# Stepwise mutation of a minibinder against a Kineosporia GAF domain-containing protein

The target is a GAF domain-containing protein from Kineosporia.

Target sequence: MCLRTAQRLNSPVALVSLVDEEGQALPGVFGLAEPWLTERWTPLTHSFCQHVVTSGAPFVVTNAHDDPLVAKNLAIMDLGVIAYAGVPLLSDGRVVGALCAIDHKPRVWTDEQVAELSVLSAEVSQQLGRLLRAN

Starting binder sequence: MREFRRLFRRFRRFYPLLDPEARREFRRLREALKGDLDEEEVERAFERLEGFFRLADEFERLVGD

Predicted complex (target, then binder):
């Protein structure tokens, strides 16, 4: 999923993130280096995806340095997150995380790109729903 | 016990998928792995979460490269 997302969005990084009150888990990762590729987890200080979970809506950032929600977020320095587009990931009607695309330089995310991200996230959410019903 | 600690670390990444009751059970397992609880008690706790561990493995294949 993450490689497909990165290719569709033409971004160097794509993540599937699951977020709770303690941090963000990264079961899907494309384009991050160590230690994140091995650890597959960050505290909330390093999560833009928490804002998708909080709002229940897409979160789209052209340049993280200019966005008051994330300008001080440690993902800028430690993960190189400068541009971000994330959409809700659902489990059982509940927003549990995000599918996102990330760039290391400022960029405008088009409405078409955000819509494609939403389509891909709906695919993941539907498959998760099938897995939950089968168990 | 080493195997149970390894499995716990692998699956804690999927904790946000748990409903509130299952989250409480997962937290109990975390404390049990730190404490003096015998291996049989830890094993029973893992068995209660077995369905979740299968779900987590399948979801990781879905979203992984």
């Amino acid at each position: 999923m993450c490689l497909r997302t990165a290719q569709r969005l033409n971004s160097p990084v794509a993540l599937v993130s699951l977020v709770d009150e303690e941090g963000q888990a990264l079961p899907g990762v494309f384009g991050l280096a160590e230690p994140w590729l091995t650890e597959r987890w960050t505290p909330l200080t390093h999560s833009f995806c928490q804002h998708v979970v909080t709002s229940g809506a897409p979160f789209v950032v052209t340049n993280a340095h200019d966005d008051p929600l994330v300008a001080k977020n440690l993902a800028i320095m430690d993960l190189g997150v400068i541009a971000y587009a994330g959409v809700p990931l659902l489990s059982d009607g509940r927003v549990v995380g995000a599918l996102c695309a990330i760039d290391h330089k400022p960029r405008v995310w088009t409405d078409e790109q955000v819509a494609e991200l939403s389509v891909l996230s709906a695919e993941v959410s539907q498959q998760l729903g099938r897995l939950l019903r089968a168990n | 016990m080493r195997e149970f600690r390894r499995l716990f670390r692998r699956f804690r990444r999927f904790y946000p998928l748990l409903d509130p009751e299952a989250r409480r059970e997962f937290r109990r397992l975390r404390e049990a792995l730190k404490g003096d609880l015998d291996e049989e008690e830890v094993e029973r706790a893992f068995e209660r979460l077995e369905g979740f561990f299968r779900l987590a493995d399948e979801f990781e294949r879905l979203v992984g490269d």

All structures and binding effects described here are predicted by computation, and none has been measured.

## Step 1: L55S/F59N/V63H

L55S/F59N/V63H is predicted to be deleterious. In the parent, these helix 3 residues cover hydrophobic target surface: L55 meets L131 and L132, F59 meets L18, P27, V124 and L128, and V63 meets V16, P27 and G28. The variant has no reliable binding pose, probably because polar side chains suit this surface poorly, and the starting design remains the parent.

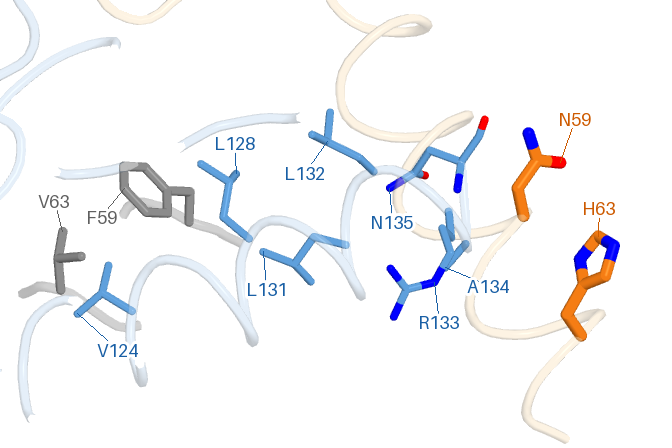
F59N/V63H overlaid on the parent's pose near target L128, L131 and L132, with old side chains gray, new ones orange and target residues blue. Dashes in these pictures mark polar contacts in a single prediction; the text counts only contacts that most of the models share.

## Step 2: E58H/F59N/L62M

The predicted effect of E58H/F59N/L62M is negative. Binder E58 and L62 originally rest against target L131 and Q127, respectively, and the variant's placement is uncertain. Losing the ring of F59 is again a plausible cause, though it is not isolated.

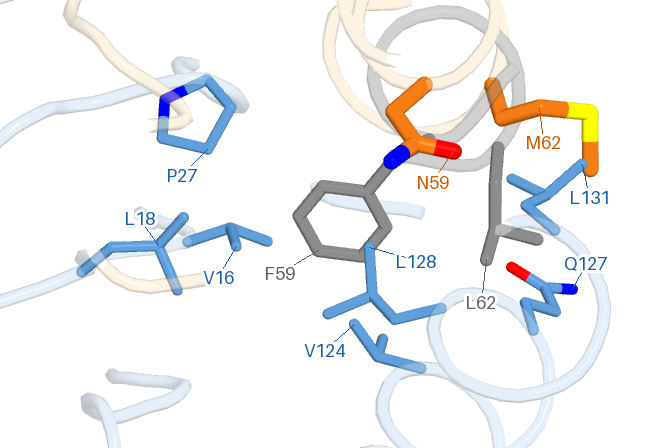
F59N/L62M beside target L18, V124, Q127 and L128.

## Step 3: F14G/F59D/D65S

F14G/F59D/D65S gives a predicted loss. In the parent, F14 contacts target P27 and D65 hydrogen-bonds to the backbone of target L3. No dependable pose emerges, perhaps because glycine loosens helix 1 while aspartate brings charge into the nonpolar site of binder F59.

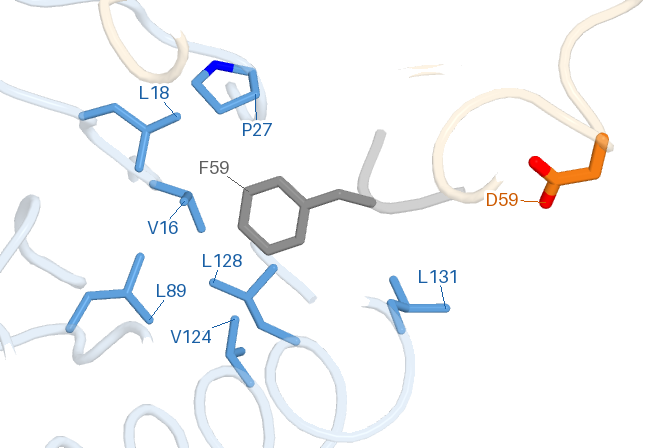
F59D overlaid on the parent's pose, near target L18, P27, V124 and L128.

## Step 4: R23N/E58V/L62M

For R23N/E58V/L62M, the predicted effect is negative. Asparagine cannot reproduce the salt bridge from R23, on binder helix 2, to target E21, and the other mutations alter the side chains facing target L131 and Q127. The new pose is too uncertain to show which change matters.

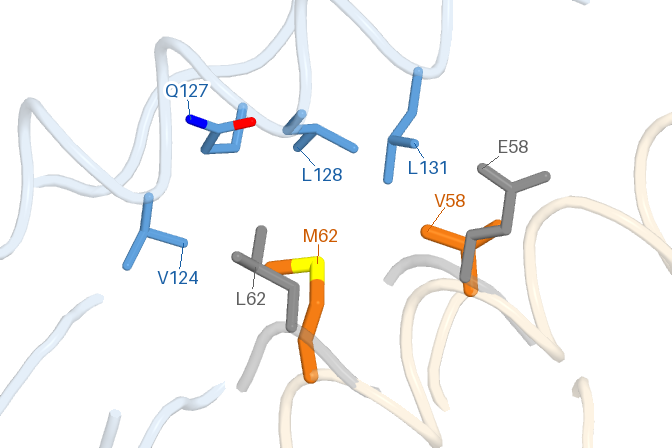
E58V/L62M overlaid on the parent's pose, beside target Q127 and L131.

## Step 5: Y15F/L17A/L62E

A predicted loss follows Y15F/L17A/L62E. The parent sets Y15 against target D20, L17 against target L18 and L128, and L62 against target Q127. The variant cannot be placed reliably, and alanine may be too short to replace the leucine's hydrophobic packing.

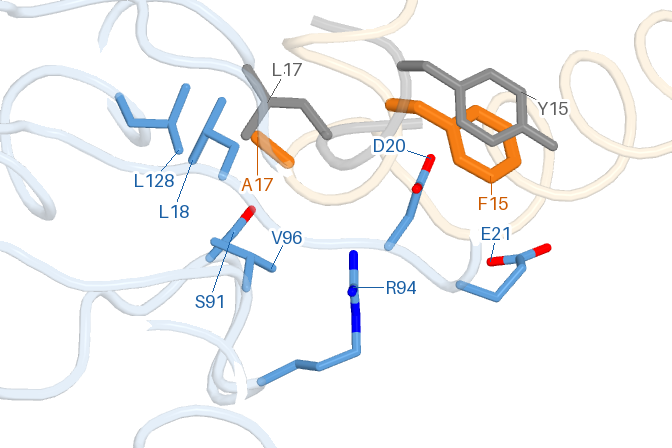
Y15F/L17A near target L18, D20 and L128.

## Step 6: E41R/V42A/L62E

E41R/V42A/L62E is predicted to be deleterious and leaves the pose unresolved. Of the original residues, only L62 contacts the target steadily, at Q127. Glutamate may be unwelcome beside the neighbouring target leucines, although the other mutations could disturb the binder's fold.

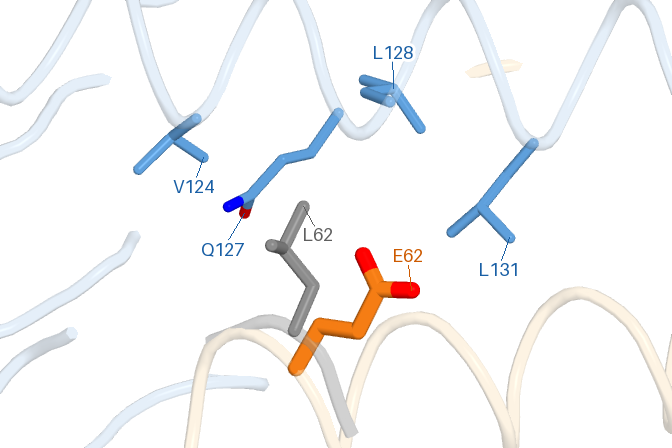
L62E beside target V124, Q127, L128 and L131.

## Step 7: A22E/G51P/E60Q

A22E/G51P/E60Q gives a predicted gain and becomes the parent. Binder E60 only grazes target P27, whereas Q60 hydrogen-bonds to its backbone. This may explain the gain, since an amide can donate a hydrogen bond and a carboxylate cannot, but the mutation is not tested alone. Binder position 22 still has no steady contact, and 51 still just brushes target N135. Elsewhere, binder L62 reaches target V124, while V63 and D65 release target G28 and L3.

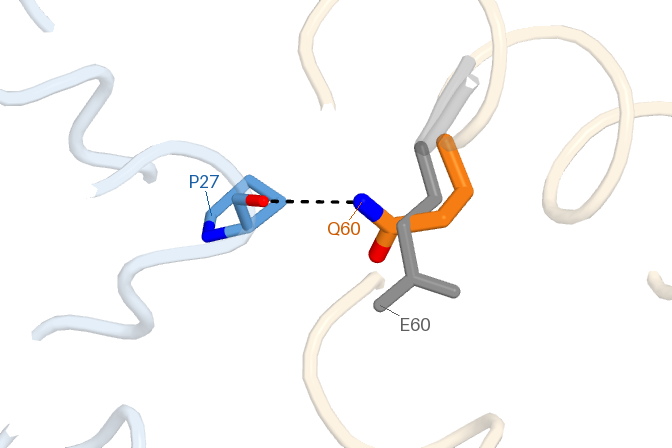
E60Q beside target P27.

## Step 8: P16M/R54T/F59W

The predicted effect of P16M/R54T/F59W is strongly negative. Binder P16 lies against target L18, V19 and D20 and makes a backbone hydrogen bond to R94, while binder R54 has no steady contact. The variant lacks a credible pose, suggesting that methionine fits the proline's site badly or that tryptophan is too large between target L18, V124 and L128.

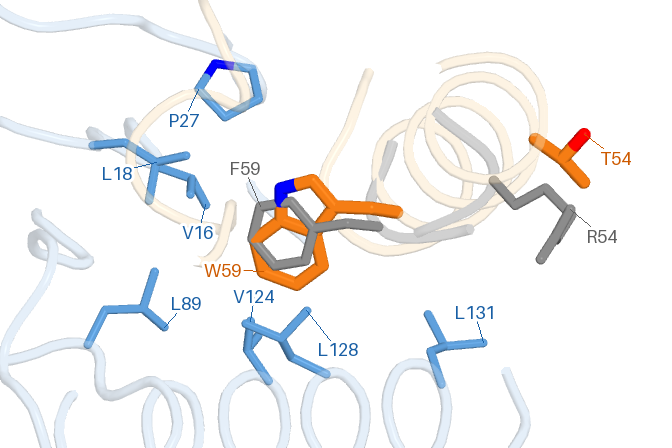
R54T/F59W with target L18, P27, V124 and L128.

## Step 9: R13L/R23Y/F59R

R13L/R23Y/F59R produces a large predicted loss, with no trustworthy pose. Leucine removes a like charge beside target R40, but tyrosine cannot form the salt bridge to target E21. Arginine at binder position 59 probably also suits the hydrophobic site poorly.

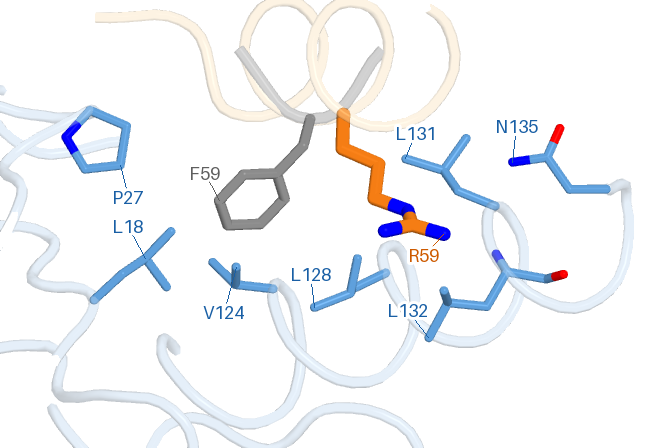
F59R overlaid on the parent's pose, near target L18, V124 and L128.

## Step 10: F11I/Y15S/E50R

F11I/Y15S/E50R is predicted to be beneficial and is carried forward. Binder S15 only skims target D20, where tyrosine packs, and positions 11 and 50 have no steady contact before or after. Binder R12, however, gains a salt bridge to target E39 and packing against W41. Binder P16 reaches target A25 and loses its bond to target R94, whose like charge no longer lies close to binder R23. The smaller side chains may let helix 1 settle differently.

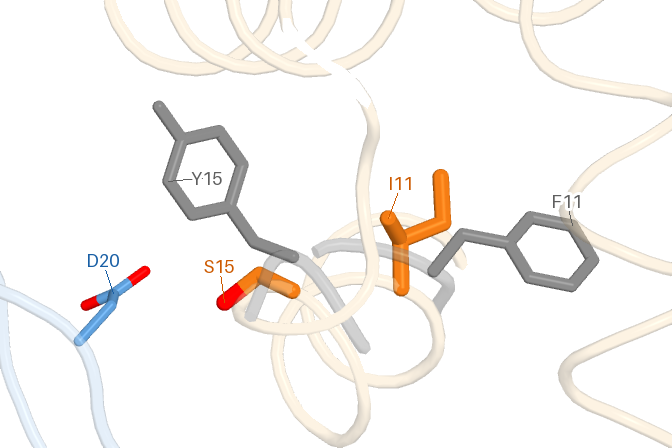
F11I/Y15S with target D20.

## Step 11: R9Y/R13Y/R27N

With R9Y/R13Y/R27N comes a large predicted loss. The parent's R9 brushes target E39, its R13 lies against target P27 and R40, and its R27 forms a salt bridge with target E22. The variant's pose is uncertain, and removing these arginines plausibly weakens attraction to the acidic surface.

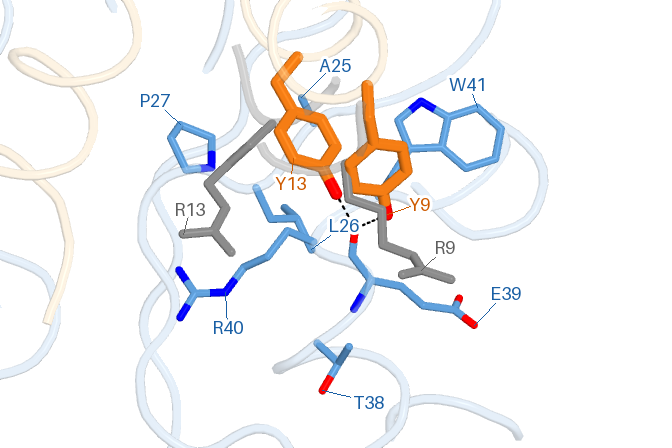
R9Y/R13Y near target P27, E39, R40 and W41.

## Step 12: R9Y/L17F/V63W

R9Y/L17F/V63W is predicted to be strongly deleterious, and no reliable complex results. Binder L17 fits against target L18 and L128, and binder V63 against target V16, P27 and G28. Aromatic rings may overfill both sites, while R9Y again removes a charge near target E39.

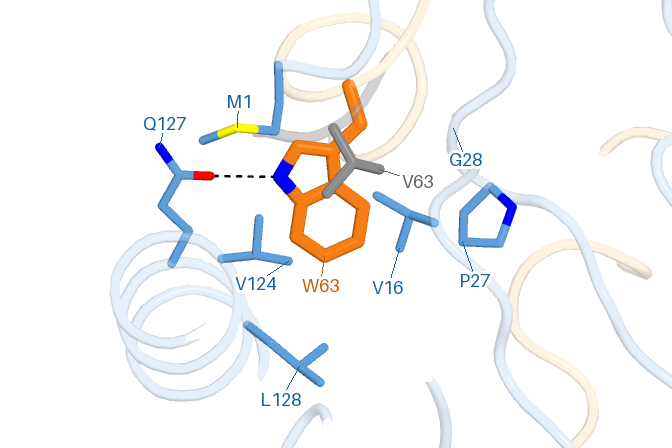
V63W near target M1, V16, P27 and G28.

## Step 13: R12W/P16K/L62T

The predicted effect of R12W/P16K/L62T is strongly negative. Tryptophan cannot keep the salt bridge to target E39, lysine replaces the compact proline against target L18 to D20 and A25, and threonine adds polarity beside target Q127. Any of these could contribute, and the variant has no convincing pose.

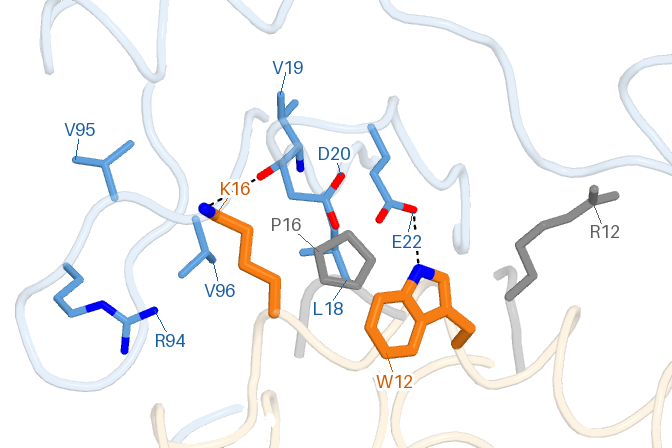
R12W/P16K with target L18, V19, D20 and R94.

## Step 14: R12Q/L62F

R12Q/L62F brings a large predicted loss. Binder Q12 still packs against target W41 but loses the salt bridge to E39, while binder F62 keeps target Q127 and adds M1 and V124. Binder R13 and P16 also lose their packing against target P27 and A25. The added contacts apparently fail to offset the lost charge pair, or the larger ring itself strains the fit.

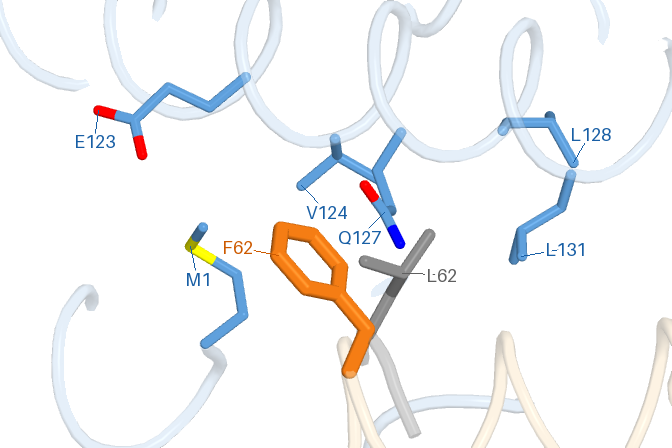
L62F beside target M1, V124 and Q127.

## Step 15: R9N/G64V

R9N/G64V is predicted to be strongly deleterious. Binder position 9 loses its faint contact with target E39, and position 64 brushes target M1 instead of P27. Binder R13 trades target P27 for a hydrogen bond to the backbone of T38. These modest changes do not explain the size of the loss.

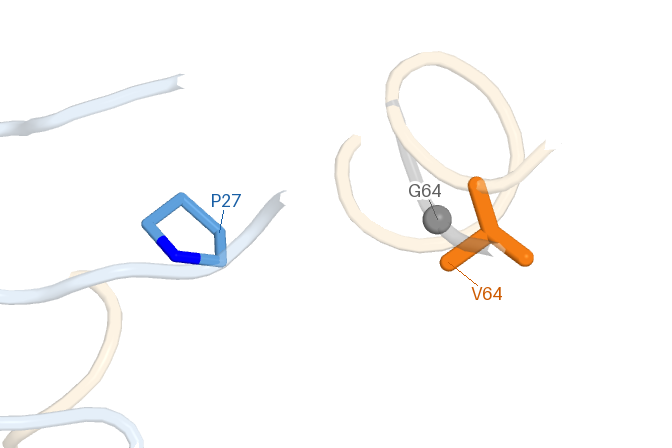
G64V near target P27.

## Step 16: R13W/E58P/Q60E

A large predicted loss follows R13W/E58P/Q60E, and the pose is unresolved. Q60E removes the amide that bonds to the backbone of target P27. Proline may also distort binder helix 3 opposite target L131, and tryptophan may crowd target P27 and R40.

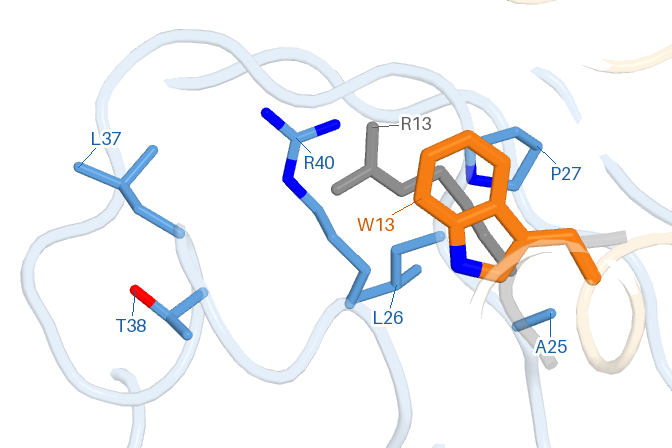
R13W near target A25, P27, T38 and R40.

## Step 17: L18M/L37E/L62V

The predicted effect of L18M/L37E/L62V is positive, making this variant the parent. Binder loop positions 18 and 37 have no steady target contact in either form, and V62 keeps the packing against target Q127. Binder V63 gains a hydrogen bond between its backbone and that of target M1, while F59 and V63 release target P27 and G28, respectively. The shorter valine may let the helix end adjust, though the loop mutations could also contribute.

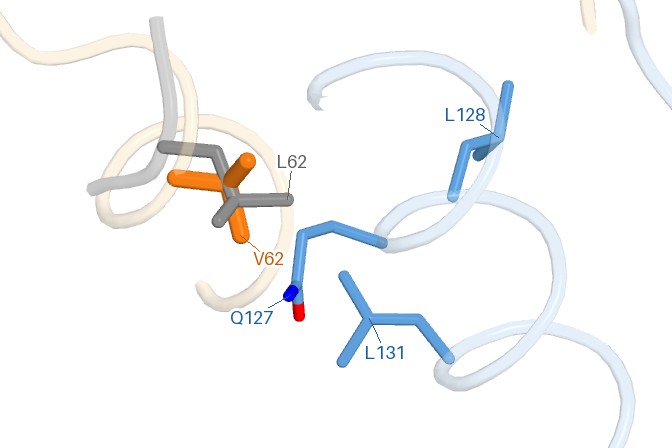
L62V beside target Q127, L128 and L131.

## Step 18: R12K/R13H

R12K/R13H gives a predicted loss. Binder R12 holds target E39 through a salt bridge and a bond to its backbone, and packs against W41, but K12 keeps none of this. Binder H13 contacts target A25 and W41 in place of P27 and R40, and helix 2 loses salt bridges to target D20 and E21. Despite new contacts elsewhere, charge alone seems a poor substitute for arginine's flat, hydrogen-bonding guanidinium group.

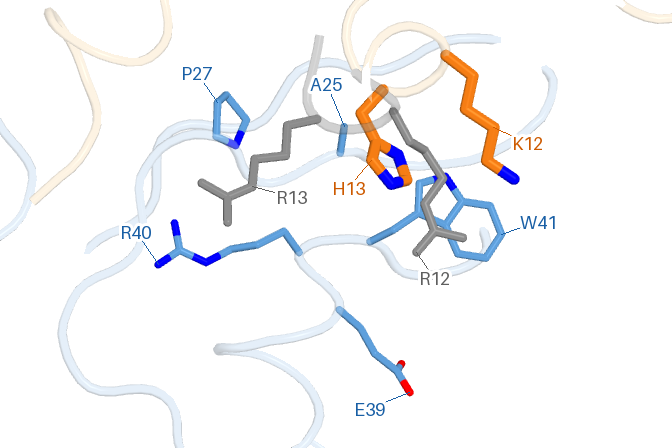
R12K/R13H near target A25, E39, R40 and W41.

## Step 19: R2E/F53E

R2E/F53E is predicted to be beneficial and is retained. Neither position, on helices 1 and 3, contacts the target steadily before or after. Binder F59 shifts from target V124 to L132, and binder D65 gains a backbone hydrogen bond to target R40, while binder L17 and L55 release target L128 and L132. The effect appears indirect, and the contacts do not clearly explain it.

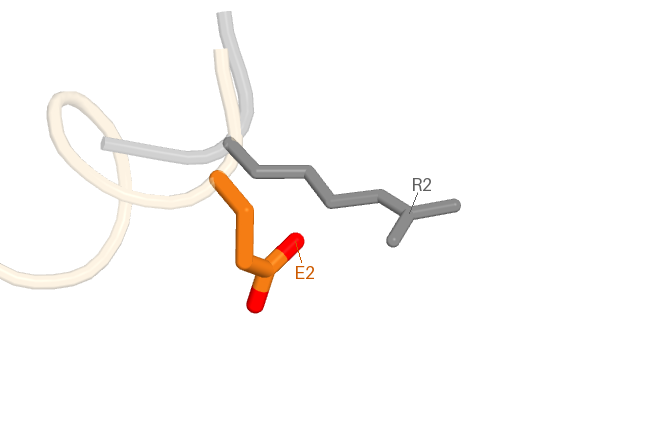
R2E, with no target residue close enough to be drawn.

## The final design and what the target favors

The best design comes from step 19 and shows a large predicted gain over the start, with a confidently modelled interface. It combines A22E/G51P/E60Q, F11I/Y15S/E50R, L18M/L37E/L62V and R2E/F53E.

Final binder sequence: MEEFRRLFRRIRRFSPLMDPEERREFRRLREALKGDEDEEEVERAFERLRPFERLADEFQRVVGD

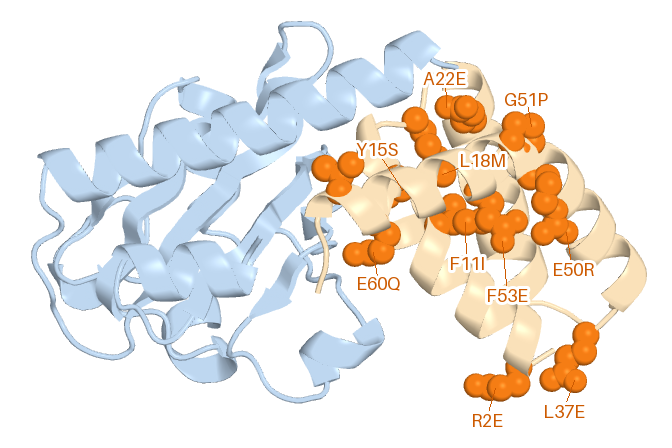
The final complex, with the target pale blue, the binder pale orange and side chains that differ from the start as orange spheres.

Because every step combines mutations, preferences at single positions are inferences. The predictions favor a closely fitted hydrophobic face on binder helix 3: L55 and F59 at the target patch of L128, L131 and L132, a compact aliphatic residue at 62 against target Q127, and V63 against target V16 and P27. Binder F14 packs against target P27, whose backbone accepts a hydrogen bond from binder Q60, and binder P16 and L17 cover target L18.

Around this core, the predictions favor arginines: binder R12 at target E39 and W41, R9 and R13 along target T38 to R40, and R23, R27 and R30 facing acidic target D20 and E22. They disfavor variants that replace R9, R12, R13, R23 or R27, put polar residues or tryptophan at binder positions 59 and 63, or change the size of binder P16 and L17.